# A nanobody against a DUF86 domain-containing protein

The surface covered by this nanobody belongs to a DUF86 domain-containing protein from Anaerolineae. It is mostly helical, with nonpolar side chains lying among polar and charged ones, and it includes a loop whose backbone is open to hydrogen bonding.

Target sequence: MRSEAQYLIDMVEAADAVARFLDGIERDAFLQDELRQSAVIQKIGVIGEAAGKISPELRGRYPDVSWSKIVGMRNLLVHGYFSIKETIVWTTATQSVPQLRTRISKILVQEFGIKL

Starting nanobody: QVQLVETGGGLVQAGGSLRLSCATSGFISDFDVPGWYRQAPGKERELVASILPFGALAYADSVKGRFTISRDNAKNTISLEMNSLKPDDTAVYYCNIEGITRGGEDNWGQGTQVTVSS

The two are predicted to dock like this:
């Protein structure tokens, strides 16, 4: 059984992978790059799946995180990346994911004393 | 198709406040991207504020700290609180919802005029 701390770590590591995949990449280049889009989408799905494994109790202590929307994003991605507008993938990856990464890393410190 | 109606525009003195409201005719998914845009005469339409996936908020640098975007799902509205208004904020303001999936059309309202006098 994977620990609650490990699910939070999974979210941070997936967010860091997104940052690596986009390092040095301009928006217009991303919009034309199906391989990179697919890789980013897969990592956003990992974030949502891991978020869904976090207990309601822990989630309830951090209501400023939009847990249900994060989990719901993974559910939408079940239909595959070709249904999702790549511009929204870009916005999620470059704006929403880094903000989430920062918040989840603080939760890891607060709940488990883990610093990444 | 979701229809959008903007209200709340008007004439206001510099330093004043206005609240714009966008009534929607139906449900907006948590993954759609609602936004407020504006267009001054002779200029291109520009993003003012939007609500991004996971609840992140985006603002144009020129309005950051002065404007606040919010949504009320119970009332099917998207709002823009505008404080400390400047003459440069004078424009027609438009509500827009960008759907998350291909095949949906972007929805625009008719716009509401905001005029800020000195």
């Amino acid at each position: 059984m994977r620990s609650e701390a490990q699910y939070l770590i999974d979210m941070v590591e997936a967010a860091d992978a997104v940052a690596r995949f986009l390092d040095g990449i301009e928006r217009d280049a991303f919009l034309q790059d199906e391989l990179r889009q697919s890789a980013v989408i897969q990592k956003i799905g990992v974030i949502g799946e891991a978020a869904g494994k976090i207990s309601p109790e822990l989630r309830g202590r951090y209501p400023d995180v939009s847990w249900s929307k994060i989990v719901g994003m993974r559910n939408l991605l079940v239909h595959g990346y070709f249904s999702i507008k790549e511009t929204i993938v870009w916005t999620t990856a470059t704006q929403s994911v880094p903000q989430l990464r920062t918040r989840i890393s603080k939760i890891l410190v607060q709940e488990f004393g883990i610093k990444l | 198709q979701v229809q959008l109606v903007e209200t709340g525009g008007g004439l206001v003195q510099a330093g004043g406040s206005l609240r714009l409201s966008c009534a929607t005719s139906g449900f907006i998914s948590d993954f759609d991207v609602p936004g407020w845009y504006r267009q001054a005469p002779g200029k291109e339409r520009e993003l003012v504020a939007s609500i991004l996936p996971f609840g992140a908020l985006a603002y144009a640098d020129s309005v950051k700290g002065r404007f606040t975007i919010s949504r009320d799902n119970a009332k099917n509205t998207i709002s823009l609180e505008m404080n400390s208004l400047k003459p440069d904020d004078t424009a027609v303001y438009y509500c827009n919802i960008e759907g998350i999936t291909r095949g949906g059309e972007d929805n625009w309202g008719q716009g509401t005029q905001v005029t800020v006098s000195s």

Residues are numbered sequentially along each chain, not by an antibody convention. All structures and binding effects described here are computed, and would have to be confirmed by experiment. Each trial edits the reference, meaning the best design so far, which at first is the starting nanobody.

## 1. F31H

The CDR1 edit F31H leaves predicted binding about the same, and the reference keeps F31. The phenylalanine lies against target K69, G72, M73 and L76, and histidine retains these contacts except for M73. This patch appears to tolerate a smaller, more polar ring.

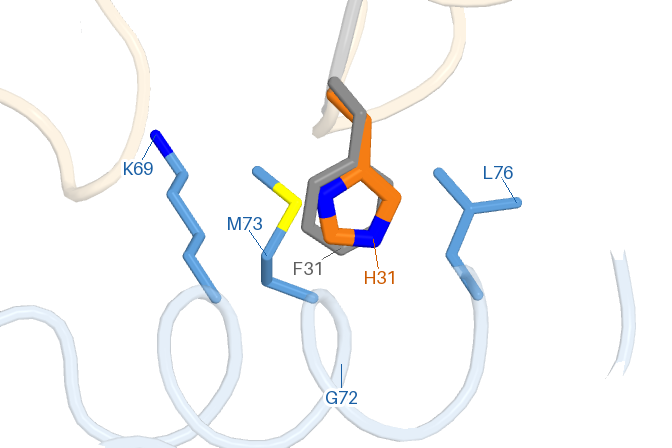
F31H, with the old side chain in gray, the new one in orange, and target K69, G72, M73 and L76 in blue. Throughout, dashed lines are the polar contacts of just the one model drawn; the discussion ignores those that don't recur across predictions.

## 2. G55S

With G55S in CDR2, predicted binding is stronger, and the variant becomes the reference. Glycine only grazes target S66 and K69, whereas serine forms hydrogen bonds to both. The likely benefit is that a small hydroxyl side chain engages polar groups that glycine leaves largely unused.

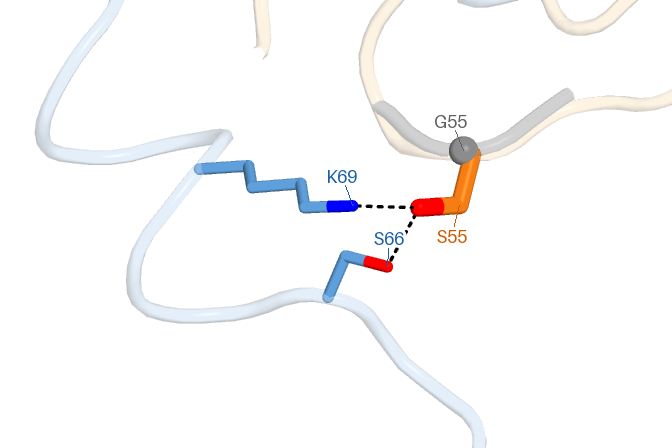
G55S beside target S66 and K69.

## 3. S55M

S55M is expected to reduce affinity, so serine stays. Methionine rests against target K69 but gives up the hydrogen bonds to that residue and to S66. Nonpolar contact seems a poor substitute for polar pairing here.

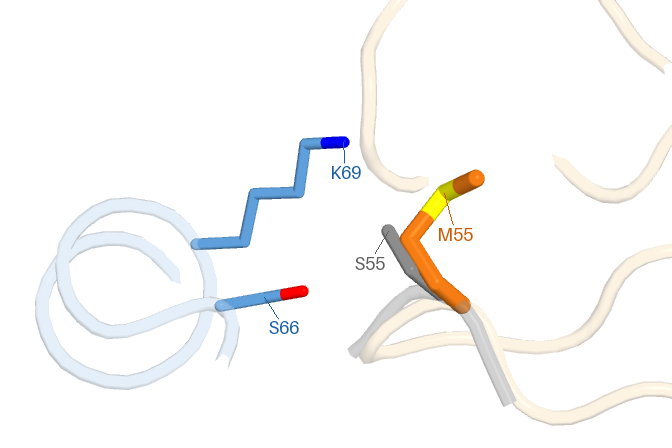
S55M with target S66 and K69.

## 4. P53V and G99R

Together, P53V in CDR2 and G99R in CDR3 rank higher, and both enter the reference. Like proline, valine contacts target M73 and T92 and makes a backbone hydrogen bond to S96. Arginine preserves the backbone hydrogen bond that glycine makes to target K85. Nearby, binder F54 loses contact with target T92. These contacts do not explain the gain, and neither edit can be credited alone.

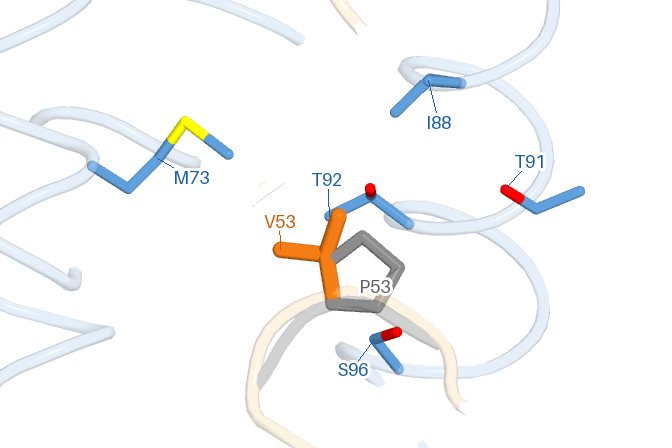
P53V among target M73, I88, T91, T92 and S96.

## 5. S55Y and E98V

Predicted binding is weaker when S55Y is combined with the CDR3 edit E98V, and neither is kept. Tyrosine leans on target K69 without serine's hydrogen bonds to S66 and K69. Valine maintains glutamate's contact with target I88 but cannot replace its hydrogen bond to T87. Either loss of polar pairing could account for the result.

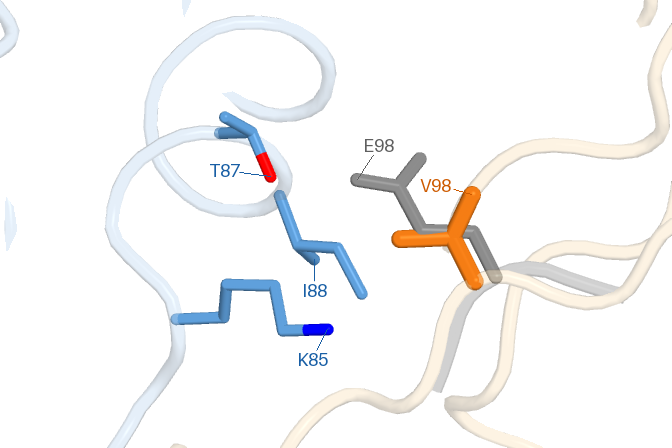
E98V near target K85, T87 and I88.

## 6. F54I

The CDR2 edit F54I ranks lower, leaving the reference unchanged. Phenylalanine spans target K69, I70, M73 and L100, and its backbone forms a hydrogen bond to S66. Isoleucine holds only the I70 contact, and binder V53 also parts from target T92. The shorter, branched side chain probably cannot cover the helical surface that the broad ring reaches.

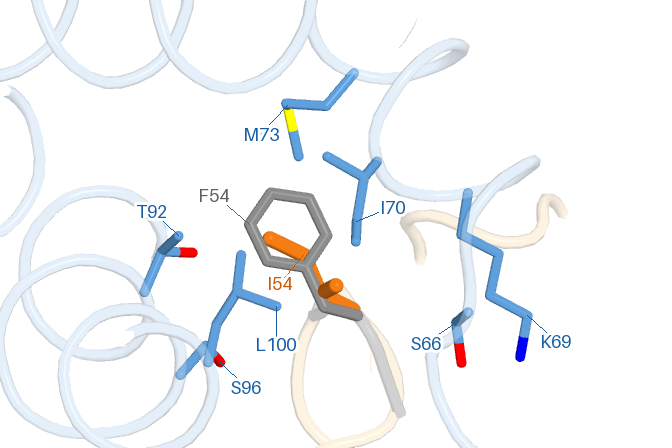
F54I surrounded by target S66, K69, I70, M73, T92, S96 and L100.

## 7. A56M and L57F

The adjacent CDR2 edits A56M and L57F are expected to reduce affinity and are set aside. Methionine extends alanine's contact with target S96 to Q99 and L100. Binder position 57, previously in marginal contact with target Q99, now makes a backbone hydrogen bond to it. The added contacts leave the decline unexplained, a reminder that a busier interface need not be a better one.

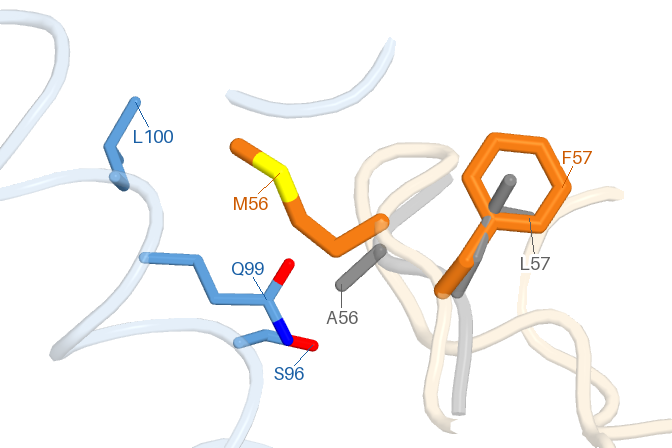
A56M and L57F alongside target S96, Q99 and L100.

## 8. L52F and I100P

With L52F in CDR2 and I100P in CDR3, predicted binding is much weaker, and the reference stands. Phenylalanine adds target T91 to leucine's contact with Q95, while binder F54 picks up target S96. Proline keeps the backbone hydrogen bond with target K85 and the contact with I88, but loses I84. That loss, proline's constraint on the loop or the extra bulk at position 52 may be responsible, but the trial does not separate them.

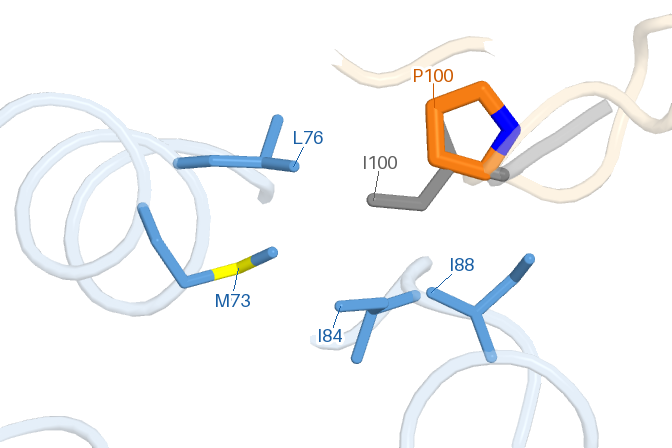
I100P with target M73, L76, I84 and I88.

## 9. V33I, S55G and A56S

The combination of V33I, S55G and A56S ranks far lower and is discarded. In CDR1, isoleucine reaches target T91 as well as valine's partner, I88. Binder S56 exchanges alanine's contact with target S96 for a hydrogen bond to Q99, and binder F54 gains target T92 and S96. Returning to glycine at position 55 removes the hydrogen bonds to target S66 and K69. Trial 2 suggests that this reversal contributes, although it may not explain the whole drop.

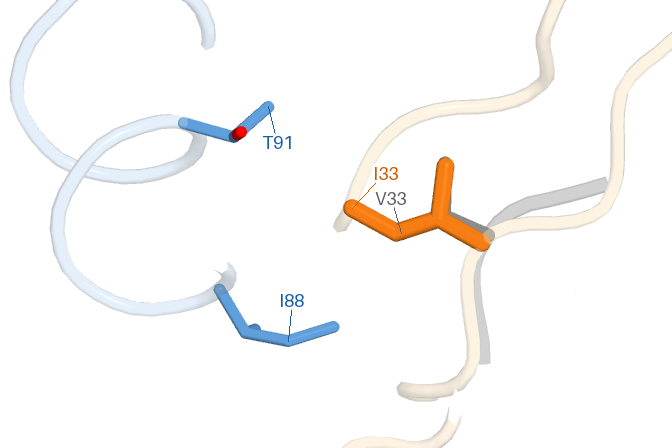
V33I next to target I88 and T91.

## 10. L52I, F54L and I100E

L52I, F54L and I100E are expected to reduce affinity sharply, and none is retained. The nanobody is modelled in a different pose. Its residue 52 moves from target Q95 to I88 and T91. Its residue 54 still meets target K69, I70 and M73, but trades L100 for S96 and loses the hydrogen bond to S66.

Binder E100 leaves target I84 and I88 for L76, and its backbone pairs with target Y81 instead of K85. A charge may be unwelcome in isoleucine's nonpolar niche, but the rearrangement cannot be assigned to one edit.

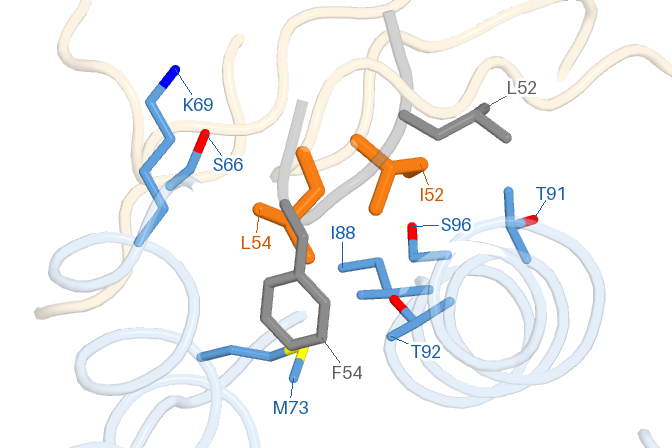
F54L and L52I with target S66, K69, M73, I88, T91, T92 and S96.

## 11. S55D

S55D is expected to enhance affinity, and aspartate passes into the reference. It preserves serine's hydrogen bond to target S66, while the hydrogen bond to K69 gives way to a salt bridge and close packing. Aspartate plausibly suits the site because it remains short and polar while complementing the lysine's positive charge.

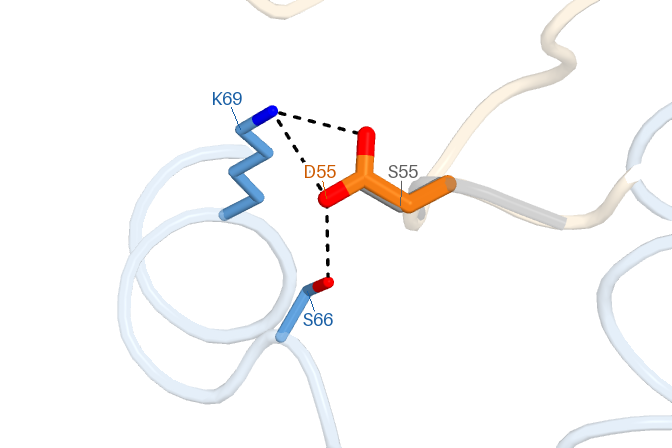
S55D facing target S66 and K69.

## 12. A58K and I100L

A design carrying A58K in CDR2 and I100L ranks lower and goes no further. Lysine, like alanine, only skims target Q95. Leucine reproduces isoleucine's contacts with target L76, I84 and I88 and its backbone pairing with K85. Binder L52 loses target T91, but the contacts otherwise offer little explanation.

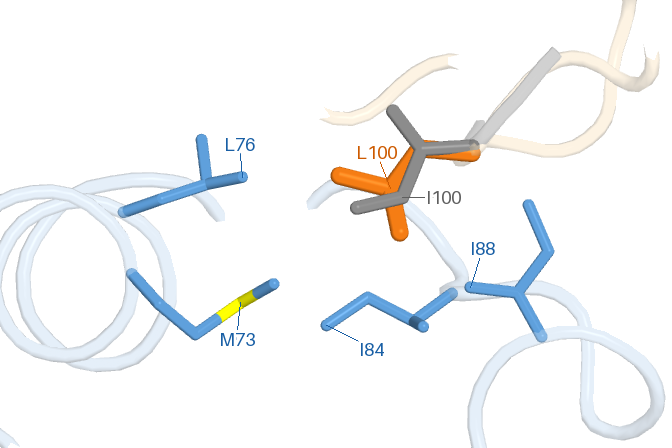
I100L beside target M73, L76, I84 and I88.

## 13. D55Y, R99K and G104R

Predicted binding is far weaker with D55Y, R99K and G104R, so the reference is unchanged. Tyrosine still lies against target K69, but the salt bridge and the hydrogen bond to S66 disappear. In CDR3, residue 99 keeps its backbone hydrogen bond to target K85, residue 104 remains at the fringe of that lysine, and R102 gains a hydrogen bond to the backbone of target I84. Losing aspartate is the most visible likely cause, though the other edits may contribute.

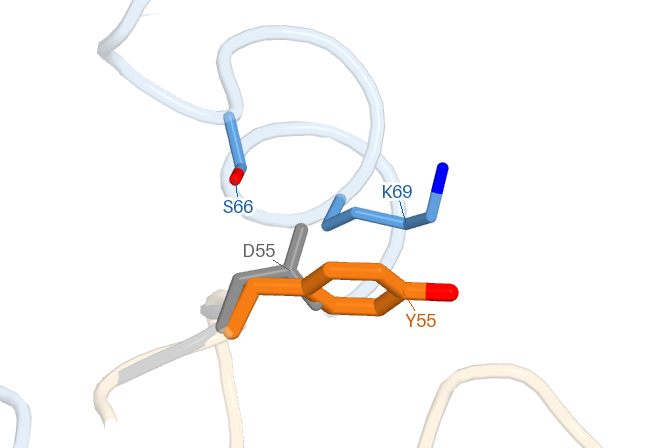
D55Y near target S66 and K69.

## 14. D30Q, F31W and V53I

D30Q, F31W and V53I together rank about level with the reference and are not adopted. In CDR1, glutamine largely gives up aspartate's contact with target K69, while tryptophan covers the same target residues as phenylalanine. Isoleucine keeps valine's interactions and adds target I88. Larger side chains appear to fit at binder positions 31 and 53, although opposing effects could be cancelling.

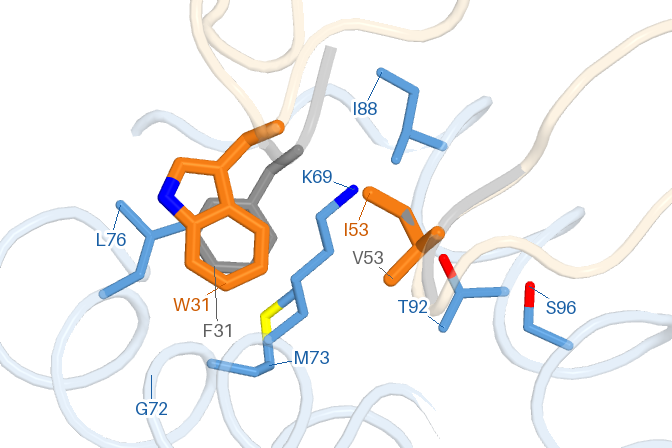
F31W and V53I with target K69, G72, M73, L76, I88, T92 and S96.

## 15. P34M, T101D and G104L

When P34M, T101D and G104L are made together, predicted binding is stronger, and all three join the reference. CDR1 residue 34 has no persistent target contact before or after. In CDR3, residue 101 shifts its glancing contact from target K85 to S83, and residue 104 still only brushes K85.

Binder R102 gains a hydrogen bond to the backbone of target I84, and binder L52 loses target T91. Since the same hydrogen bond appears in the much lower-ranked design of trial 13, it does not guarantee a gain, and the cause here remains uncertain.

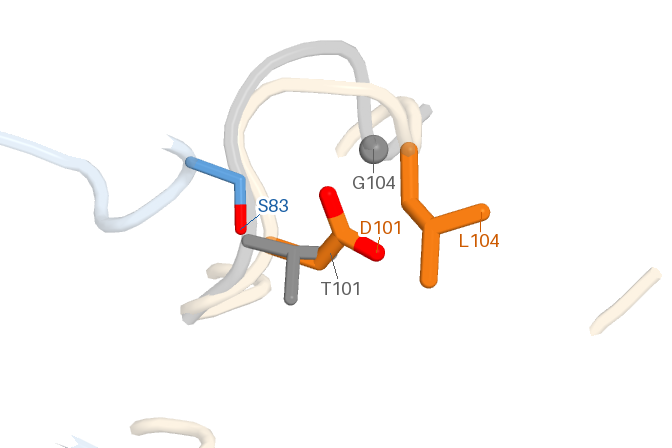
T101D and G104L with target S83.

## 16. F54Y, I100V and D106M

F54Y, I100V and D106M are expected to reduce affinity greatly and are not carried forward. The modelled nanobody sits differently on the target. Tyrosine keeps target I70 and L100 but leaves S66, K69 and M73 for V65, S96, Q99 and R103, with hydrogen bonds to V65 and Q99. Binder residue 100 abandons target I84, K85 and I88 for N75 and L76. Methionine at CDR3 position 106 forfeits the salt bridge to target K85 and finds no lasting partner. With several anchors altered at once, their separate costs are unknown.

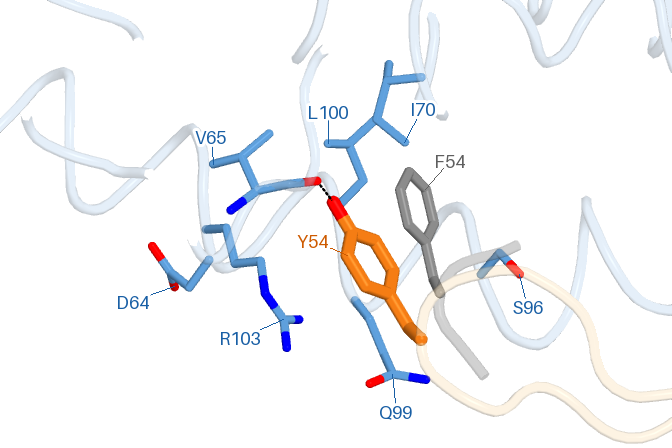
F54Y, with the old binder laid onto the new pose, near target D64, V65, I70, S96, Q99, L100 and R103.

## 17. V33W

V33W ranks far lower, and the reference keeps valine. V33 sits against target I88, whereas the tryptophan variant cannot be placed reliably on the target, so its contacts are unknown. A reasonable inference is that the indole ring is too large for the available space.

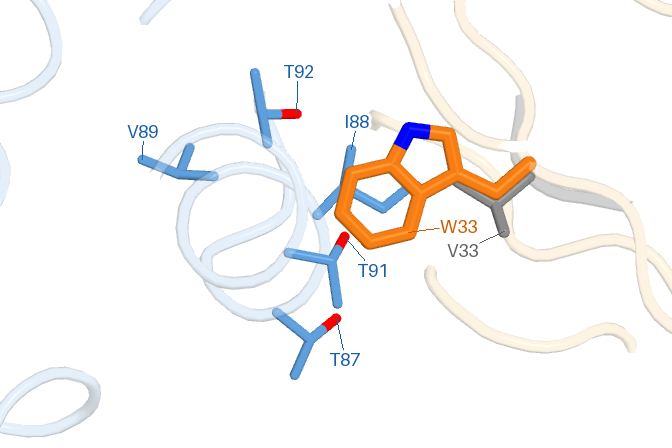
V33W, with the variant laid onto the earlier design's pose, beside target T87, I88, V89, T91 and T92.

## The interface as a whole

The best design is the reference established in trial 15, carrying P34M, P53V, G55D, G99R, T101D and G104L relative to the start. It ranks far higher than the starting nanobody, and its interface is predicted with confidence.

Final nanobody: QVQLVETGGGLVQAGGSLRLSCATSGFISDFDVMGWYRQAPGKERELVASILVFDALAYADSVKGRFTISRDNAKNTISLEMNSLKPDDTAVYYCNIERIDRGLEDNWGQGTQVTVSS

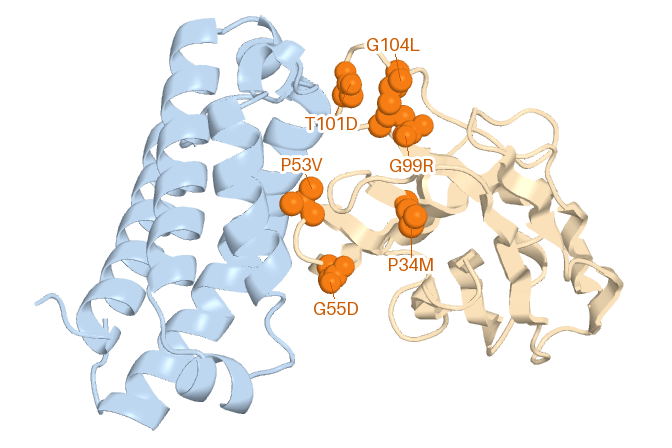
The final complex, with the target in pale blue, the binder in pale orange and the side chains that differ from the start as orange spheres.

On the target's helices, the predictions favor nonpolar side chains of suitable shape. Binder F54 spreads over target K69, I70, M73 and L100, and every design that replaces it ranks lower. Binder V53 meets target M73 and T92, and the compact V33 meets target I88. Binder position 31 is more permissive, with histidine faring about as well as phenylalanine.

Around these contacts, the predictions favor polar and charge complementarity. The clearest case is binder position 55, facing target S66 and K69, where aspartate outranks serine, and serine outranks glycine and methionine. In CDR3, the best design pairs E98 with target T87, R102 with target E86 and the loop backbone, and D106 with target K85, while I100 rests on target I84 and I88. Support for these CDR3 choices is less direct, since none is edited alone and R102 is never varied.

The predictions argue against bulky uncharged residues at binder position 55, tryptophan at 33 and aliphatic replacements for F54. They also suggest caution with I100, since every combination that alters it ranks lower.